# Mutations in a nanobody against a DUF3757 domain-containing protein

The target was a DUF3757 domain-containing protein from the Telluria group.

Target sequence: MKLLPPTLCAATMALFQSMAGAAAVVPECPKSIQEKSIQILDAPSSWAAFVGSPLYLHGAAPMSGPPEQLGELADFKQKRGKNTWTSTYQLDGKFPEGKWLACTYGESDQVTLSQRLDDSIQVCTFTYRKGTHVGQNDIAIRCQ

Starting nanobody, numbered sequentially along the chain: EVQLVESGGGLVQAGGSLRLSCVASGIILGNGWAAWYRQPPGNERDWVATILGGRTNYADSVKGRFTVSRDNAKNTLYLQMNSLEPEDTATYYCWDRHNEIWGQGTLVTVSS

All structures and outcomes here were predicted rather than measured, and real binding may differ.

1. The first mutant was L52F + R97M. In the starting binder, Leu52 of CDR2 lay against target Leu70, and Arg97 of CDR3 formed a salt bridge with target Glu72. The pair seemed to diminish predicted affinity greatly, so the starting design remained the parent sequence. The mutant could not be placed reliably on the target, leaving it unclear whether the added ring or the lost charge was responsible.

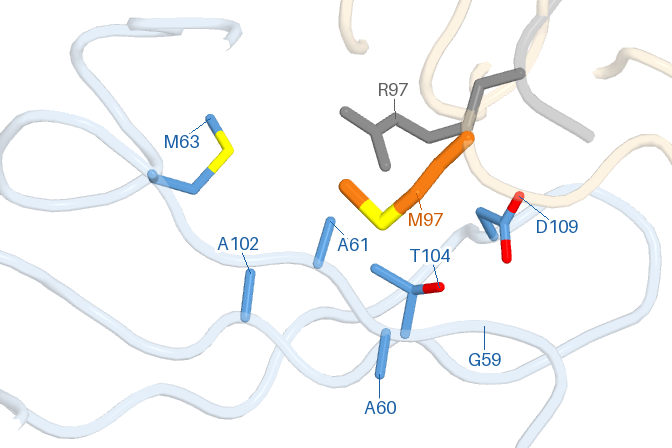
R97M near target Ala61, Met63 and Thr104, with the old side chain gray, the new one orange and target residues blue. The close-ups each come from a single predicted structure, whose polar contacts are dashed; a bond that most other predictions lack is treated as absent in the text.

2. R55K + N57T changed CDR2, where Arg55 hydrogen-bonded to the backbone of target Glu68. Binder Asn57 bonded to the backbone of target Gln69 and rested against that residue and Leu70. The result was a large predicted affinity loss, and the mutant was dropped. No dependable binding mode emerged. The shorter side chains may have failed to reach the target backbone.

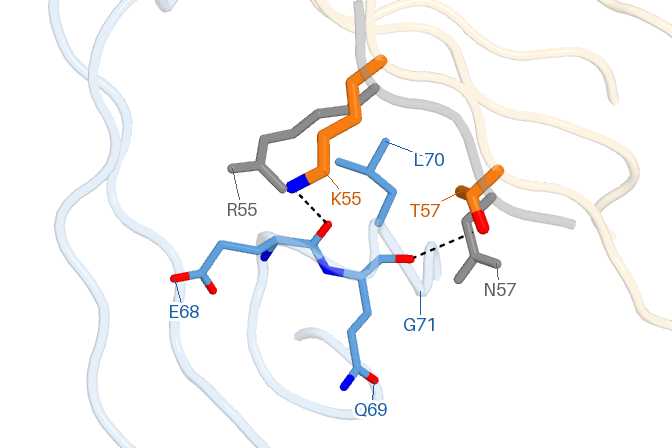
R55K + N57T beside target Glu68, Gln69, Leu70 and Gly71.

3. R97V + E100F replaced two charged CDR3 residues: Arg97, paired with target Glu72, and Glu100, hydrogen-bonded to target Trp85. Predicted binding rose, and this became the parent sequence. Val97 only grazed target Ala61 and Glu72, but Phe100 settled against target Gln78, Trp85, Thr86, Ser87 and Tyr128. Binder Trp33 traded its hydrogen bond to target Glu72 for a backbone bond to target Asp109, while binder His98 lost its bonds to target His58. Packing on that partly aromatic patch plausibly outweighed the lost salt bridge, although neither mutation was tested alone.

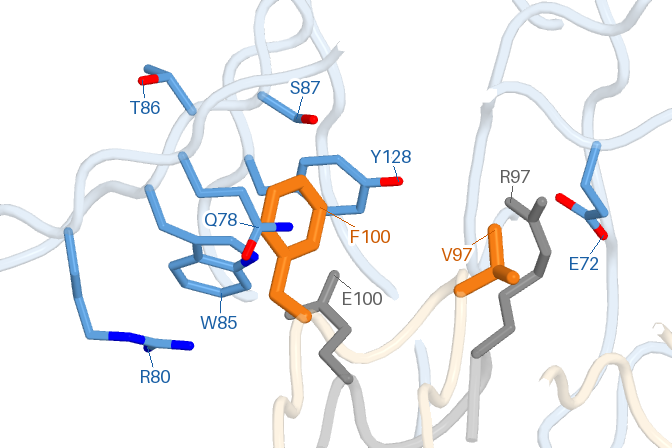
R97V + E100F with target Glu72, Gln78, Trp85 and Tyr128.

4. In I51T + L52I, CDR2 residue Ile51 had made no consistent target contact, while Leu52 touched target Leu70. The mutations appeared to weaken modelled affinity sharply and were discarded. Neither new residue held a contact, binder Trp33 left target Leu70, and framework Tyr37 lost its packing with target Ala74 and Phe76. Branching nearer the backbone at 52, or polarity at 51, may have shifted the whole binding face.

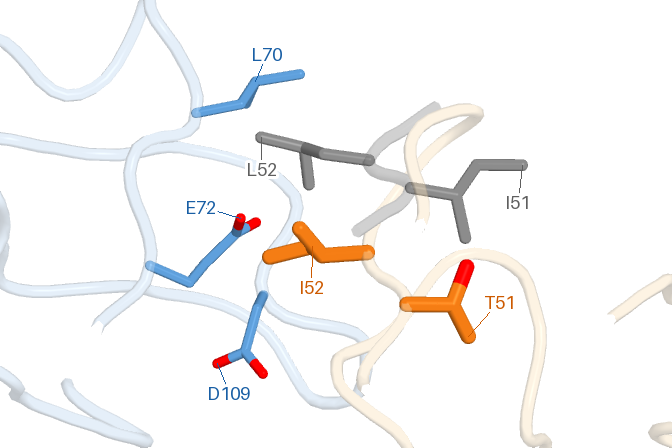
I51T + L52I with target Leu70, Glu72 and Asp109.

5. N31D + V97R altered Asn31 in CDR1, which brushed target Ser108, and Val97, which had scant contact with target Ala61 and Glu72. This gave a predicted affinity gain, and both mutations entered the parent sequence. Asp31 remained peripheral. Arg97 recovered the salt bridge to target Glu72, and binder His98 bonded to target His58 again, though binder Phe100 drew away from target Thr86 and Ser87. The restored charge pair offered the simplest explanation, but Asp31 may also have contributed.

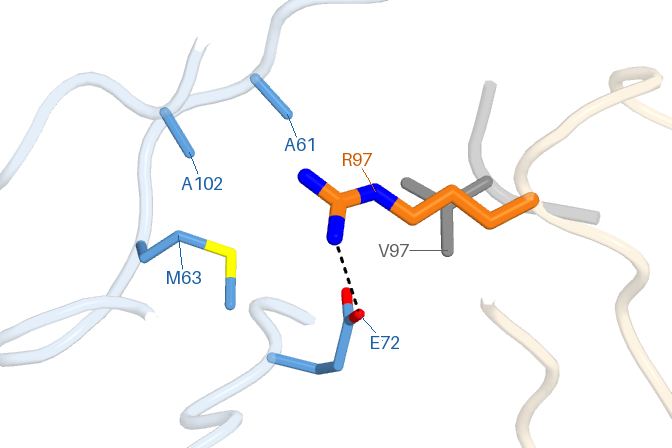
V97R among target Ala61, Met63, Glu72 and Ala102.

6. L52Y + N57I changed two residues lying against target Leu70, of which Asn57 also bonded to the backbone of target Gln69. Computed binding dropped steeply, and the parent sequence stood. Both new side chains still met target Leu70, but isoleucine could not supply the hydrogen bond. Binder Arg97 also lost its salt bridge, and binder Trp33 its hold on target Asp109, suggesting that the disturbance spread beyond CDR2.

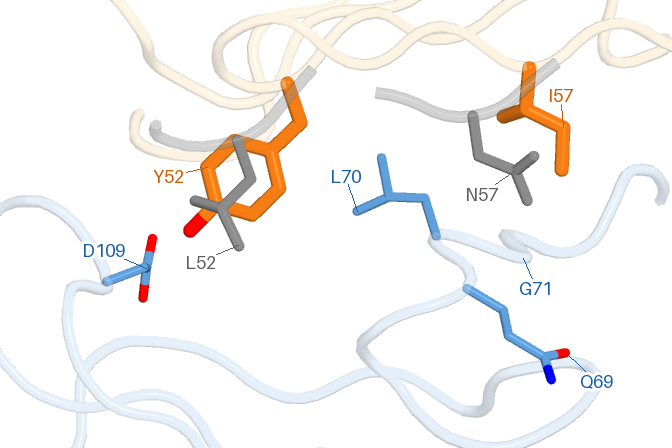
L52Y + N57I with target Gln69, Leu70 and Asp109.

7. L52Y + R97Q replaced the leucine on target Leu70 and the arginine paired with target Glu72. It seemed to cut predicted affinity severely and was not kept. Tyr52 retained the Leu70 contact and bonded to the backbone of target Asp109 and Gln110, while Gln97 hardly reached Glu72. Binder Trp33 lost its packing with target Thr104 and its backbone bond to Asp109. The new hydrogen bonds apparently did not repay these losses.

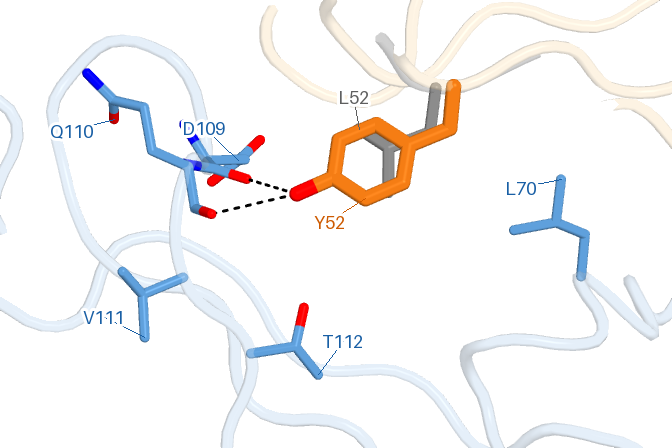
L52Y beside target Leu70, Asp109 and Gln110.

8. G32A + I51P involved marginal contacts: Gly32 of CDR1 skimmed target Ser108 and Asp109, and Ile51 just reached target Leu70. A large loss of predicted affinity followed, leaving the parent sequence unchanged. There was no trustworthy complex to inspect. Proline restricts the backbone and lacks an amide hydrogen, so it may have distorted the start of CDR2, though alanine could have shared the blame.

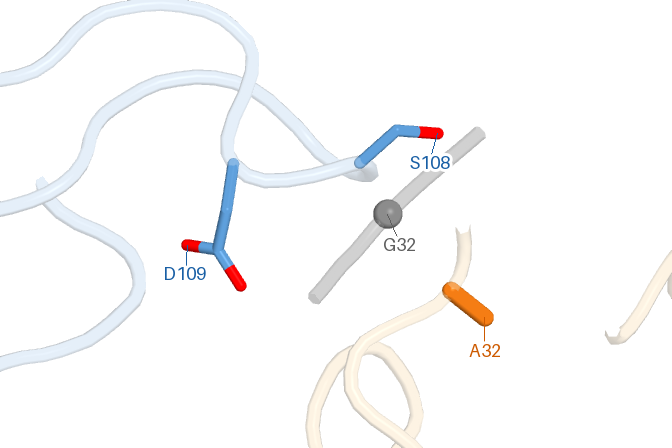
G32A next to target Ser108 and Asp109.

9. N57L + I101M replaced Asn57, which engaged target Gln69 and Leu70, and CDR3 residue Ile101, which had no persistent partner. Expected binding fell a long way, and the mutant was set aside. Leu57 touched only target Leu70, Met101 found no stable contact, and binder Trp33 lost interactions with target Leu70, Thr104 and Asp109. Because leucine is close to asparagine in size, the missing hydrogen bond was a likelier cause than bulk.

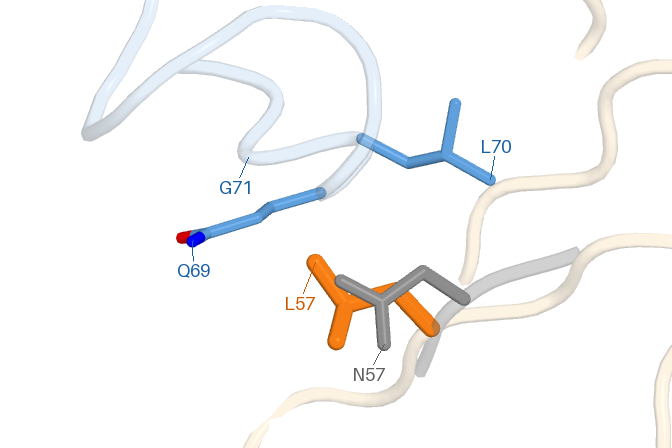
N57L beside target Gln69, Leu70 and Gly71.

10. G32R + F100Q changed Gly32, in faint contact with target Ser108 and Asp109, and Phe100, which lay against target Trp85 and Tyr128 and bonded through its backbone to target Arg80. The pair seemed to enhance predicted affinity and was carried into the parent sequence. Arg32 bonded to the backbone of target Glu107 and lay along Ser108 and Asp109. Gln100 kept the Arg80 bond and added hydrogen bonds to Trp85 and Tyr128. Binder Trp33 regained its bond to target Glu72 but gave up some packing. Arginine probably suited the acidic loop, and glutamine the polar groups on the target's aromatic rings, but their shares could not be separated.

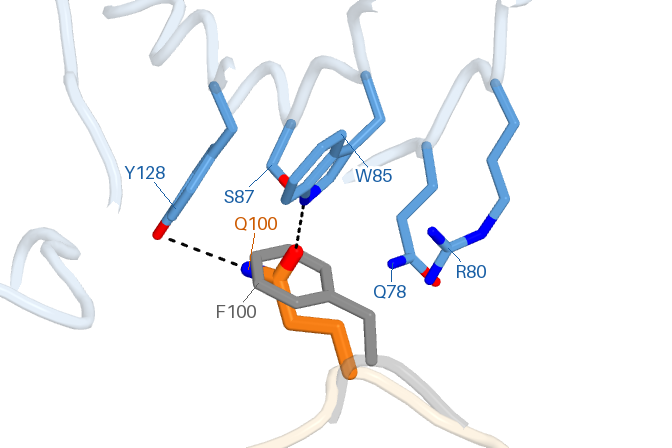
F100Q among target Gln78, Arg80, Trp85 and Tyr128.

11. R32Y + R97V exchanged the arginine on the target's Glu107–Asp109 loop and the one bridging to target Glu72. The mutant showed a large predicted affinity loss and was rejected. Its position on the target was uncertain. Val97 had appeared in an improved mutant earlier, so the cost may have come from Tyr32 or from removing both positive charges opposite an acidic surface.

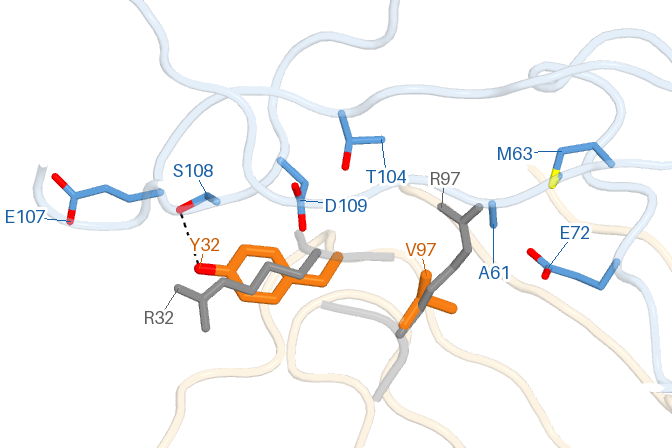
R32Y + R97V with target Glu72, Glu107, Ser108 and Asp109.

12. I51V + H98F altered Ile51, on the fringe of target Leu70, and His98 in CDR3, which nestled against target His58, Glu107 and Asp109 and hydrogen-bonded to His58 and Asp109. Predicted binding dropped, though not drastically, and the parent sequence was retained. Val51 stayed marginal. Phe98 kept the packing and the backbone bond to His58 and reached target Ser108, but lost the side-chain hydrogen bonds. Histidine's ring nitrogens therefore probably mattered as well as its shape.

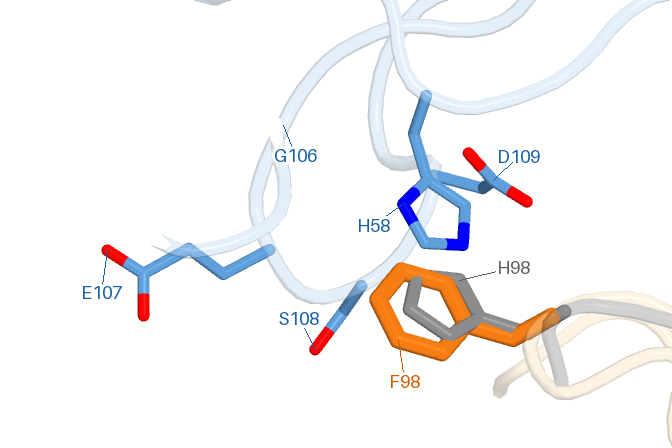
H98F with target His58, Glu107, Ser108 and Asp109.

13. R32W + N57Q replaced Arg32, on the target's Glu107–Asp109 loop, and Asn57, bonded to the backbone of target Gln69. It appeared to diminish computed affinity greatly and went no further. Trp32 found no lasting contact, whereas Gln57 kept the backbone bond and touched target Leu70. Losing the grip on the acidic loop was a plausible cause, although the longer amide at 57 may also have cost something.

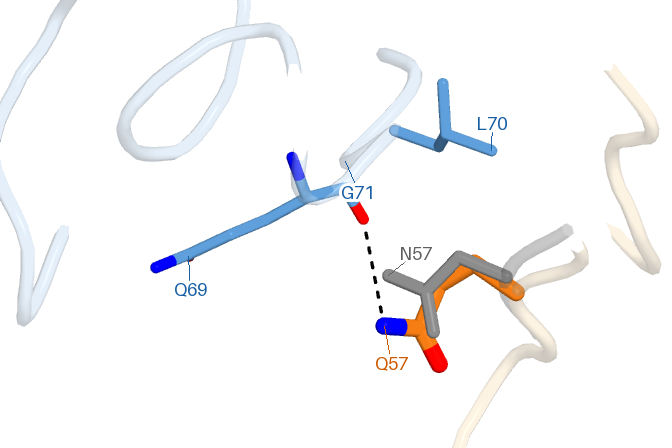
N57Q beside target Gln69, Leu70 and Gly71.

14. L52W + R55T changed Leu52, seated on target Leu70, and Arg55, by then only lightly touching target Glu68 and Leu70. The predicted affinity loss was large, so the parent sequence stayed. No convincing bound arrangement was found. Tryptophan may have been too bulky, and the earlier isoleucine result hinted that shape counted at 52 as well as size.

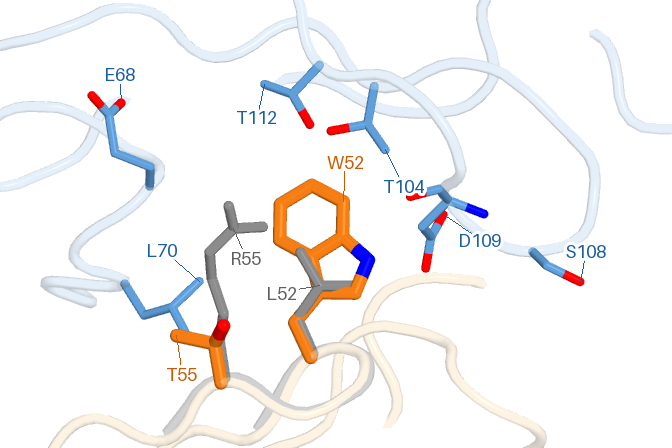
L52W + R55T laid onto the parent sequence's pose, with target Glu68, Leu70, Thr104 and Asp109.

15. T50L + Q100Y enlarged Thr50 of CDR2, which sat against target Leu70 and Glu72, and Gln100, which bonded to target Arg80, Trp85 and Tyr128. Modelled binding fell sharply, and neither mutation was kept. The complex was too uncertain to assign contacts. Position 100 had accepted phenylalanine, making crowding at 50 a reasonable suspicion, but tyrosine's hydroxyl could not be excluded.

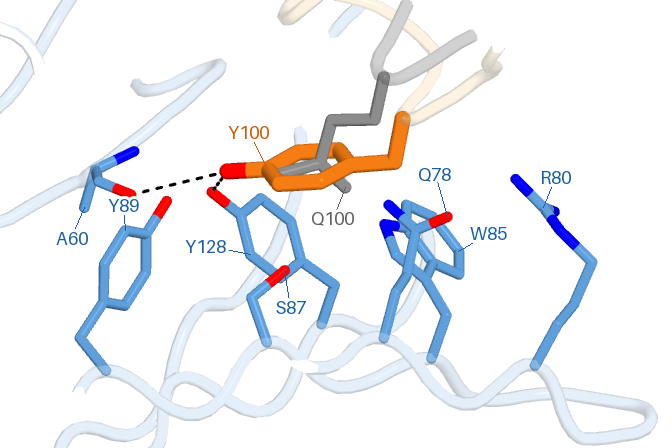
Q100Y among target Gln78, Arg80, Trp85 and Tyr128.

16. R32Y + H98Y changed two residues lining the target's Glu107–Asp109 loop, with His98 also bonded to target His58. The pair seemed to reduce predicted affinity heavily and was discarded. Tyr32 touched only target Ser108. Tyr98 preserved the packing and bonded to the backbone of target Glu107, but lacked histidine's side-chain bonds to His58 and Asp109. Binder Trp33 also lost its backbone bond to Asp109, so the polar network around that aspartate had probably weakened.

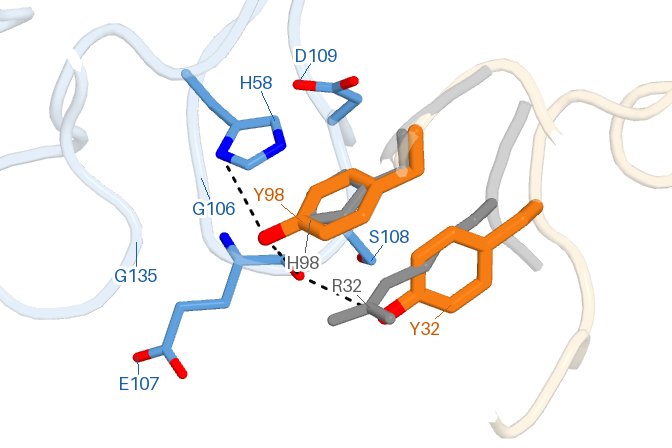
R32Y + H98Y with target His58, Glu107, Ser108 and Asp109.

17. W33Y + N57Q altered Trp33 in CDR1, which covered target Met63 and Leu70 and bonded to target Glu72 and Asp109, along with Asn57 on target Gln69. The outcome was a large predicted affinity loss, and the parent sequence held. Tyr33 engaged only Glu72, while Gln57 again kept the backbone bond to Gln69. The smaller ring probably could not span the same surface, although Gln57 had also featured in another poor mutant.

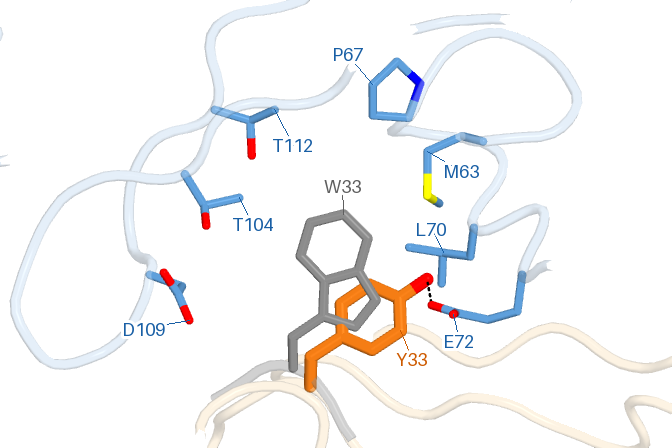
W33Y among target Met63, Leu70, Glu72 and Asp109.

The best design was mutant 10, which differed from the start by N31D + G32R + E100Q. It was predicted to bind far better than the starting nanobody, with a confidently modelled interface.

Final sequence: EVQLVESGGGLVQAGGSLRLSCVASGIILGDRWAAWYRQPPGNERDWVATILGGRTNYADSVKGRFTVSRDNAKNTLYLQMNSLEPEDTATYYCWDRHNQIWGQGTLVTVSS

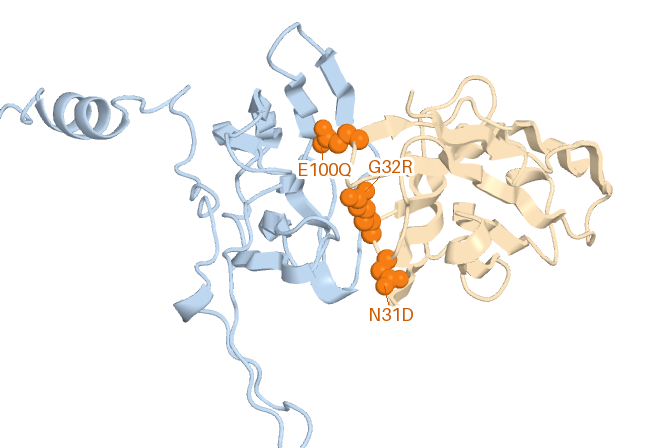
The final complex, with the target pale blue, the binder pale orange and the side chains of N31D + G32R + E100Q as orange spheres.

The predictions favored a binder that met the target's acidic loops with positive charge and hydrogen bonds. Binder Arg97 paired with target Glu72, binder Arg32 lined the target's Glu107–Asp109 loop, and binder His98 linked target His58 and Asp109. At binder position 100, facing target Trp85 and Tyr128, neutral phenylalanine and glutamine both featured in gains, with the hydrogen-bonding amide in the best design.

Around target Leu70, the preference was for the binder's original residues: a broad indole at 33, a small threonine at 50, leucine at 52, and a short amide at 57 to meet the backbone of target Gln69. Binder Trp95 and framework Tyr37, Arg45, Trp47 and Trp102 covered the target from Glu72 to Gln78 but were never varied.

The predictions argued against aromatics at binder positions 32 and 52, replacing His98 with phenylalanine or tyrosine, and remodelling CDR2, where every mutant fared worse. Since mutations always came in pairs, these preferences for individual positions remained inferences.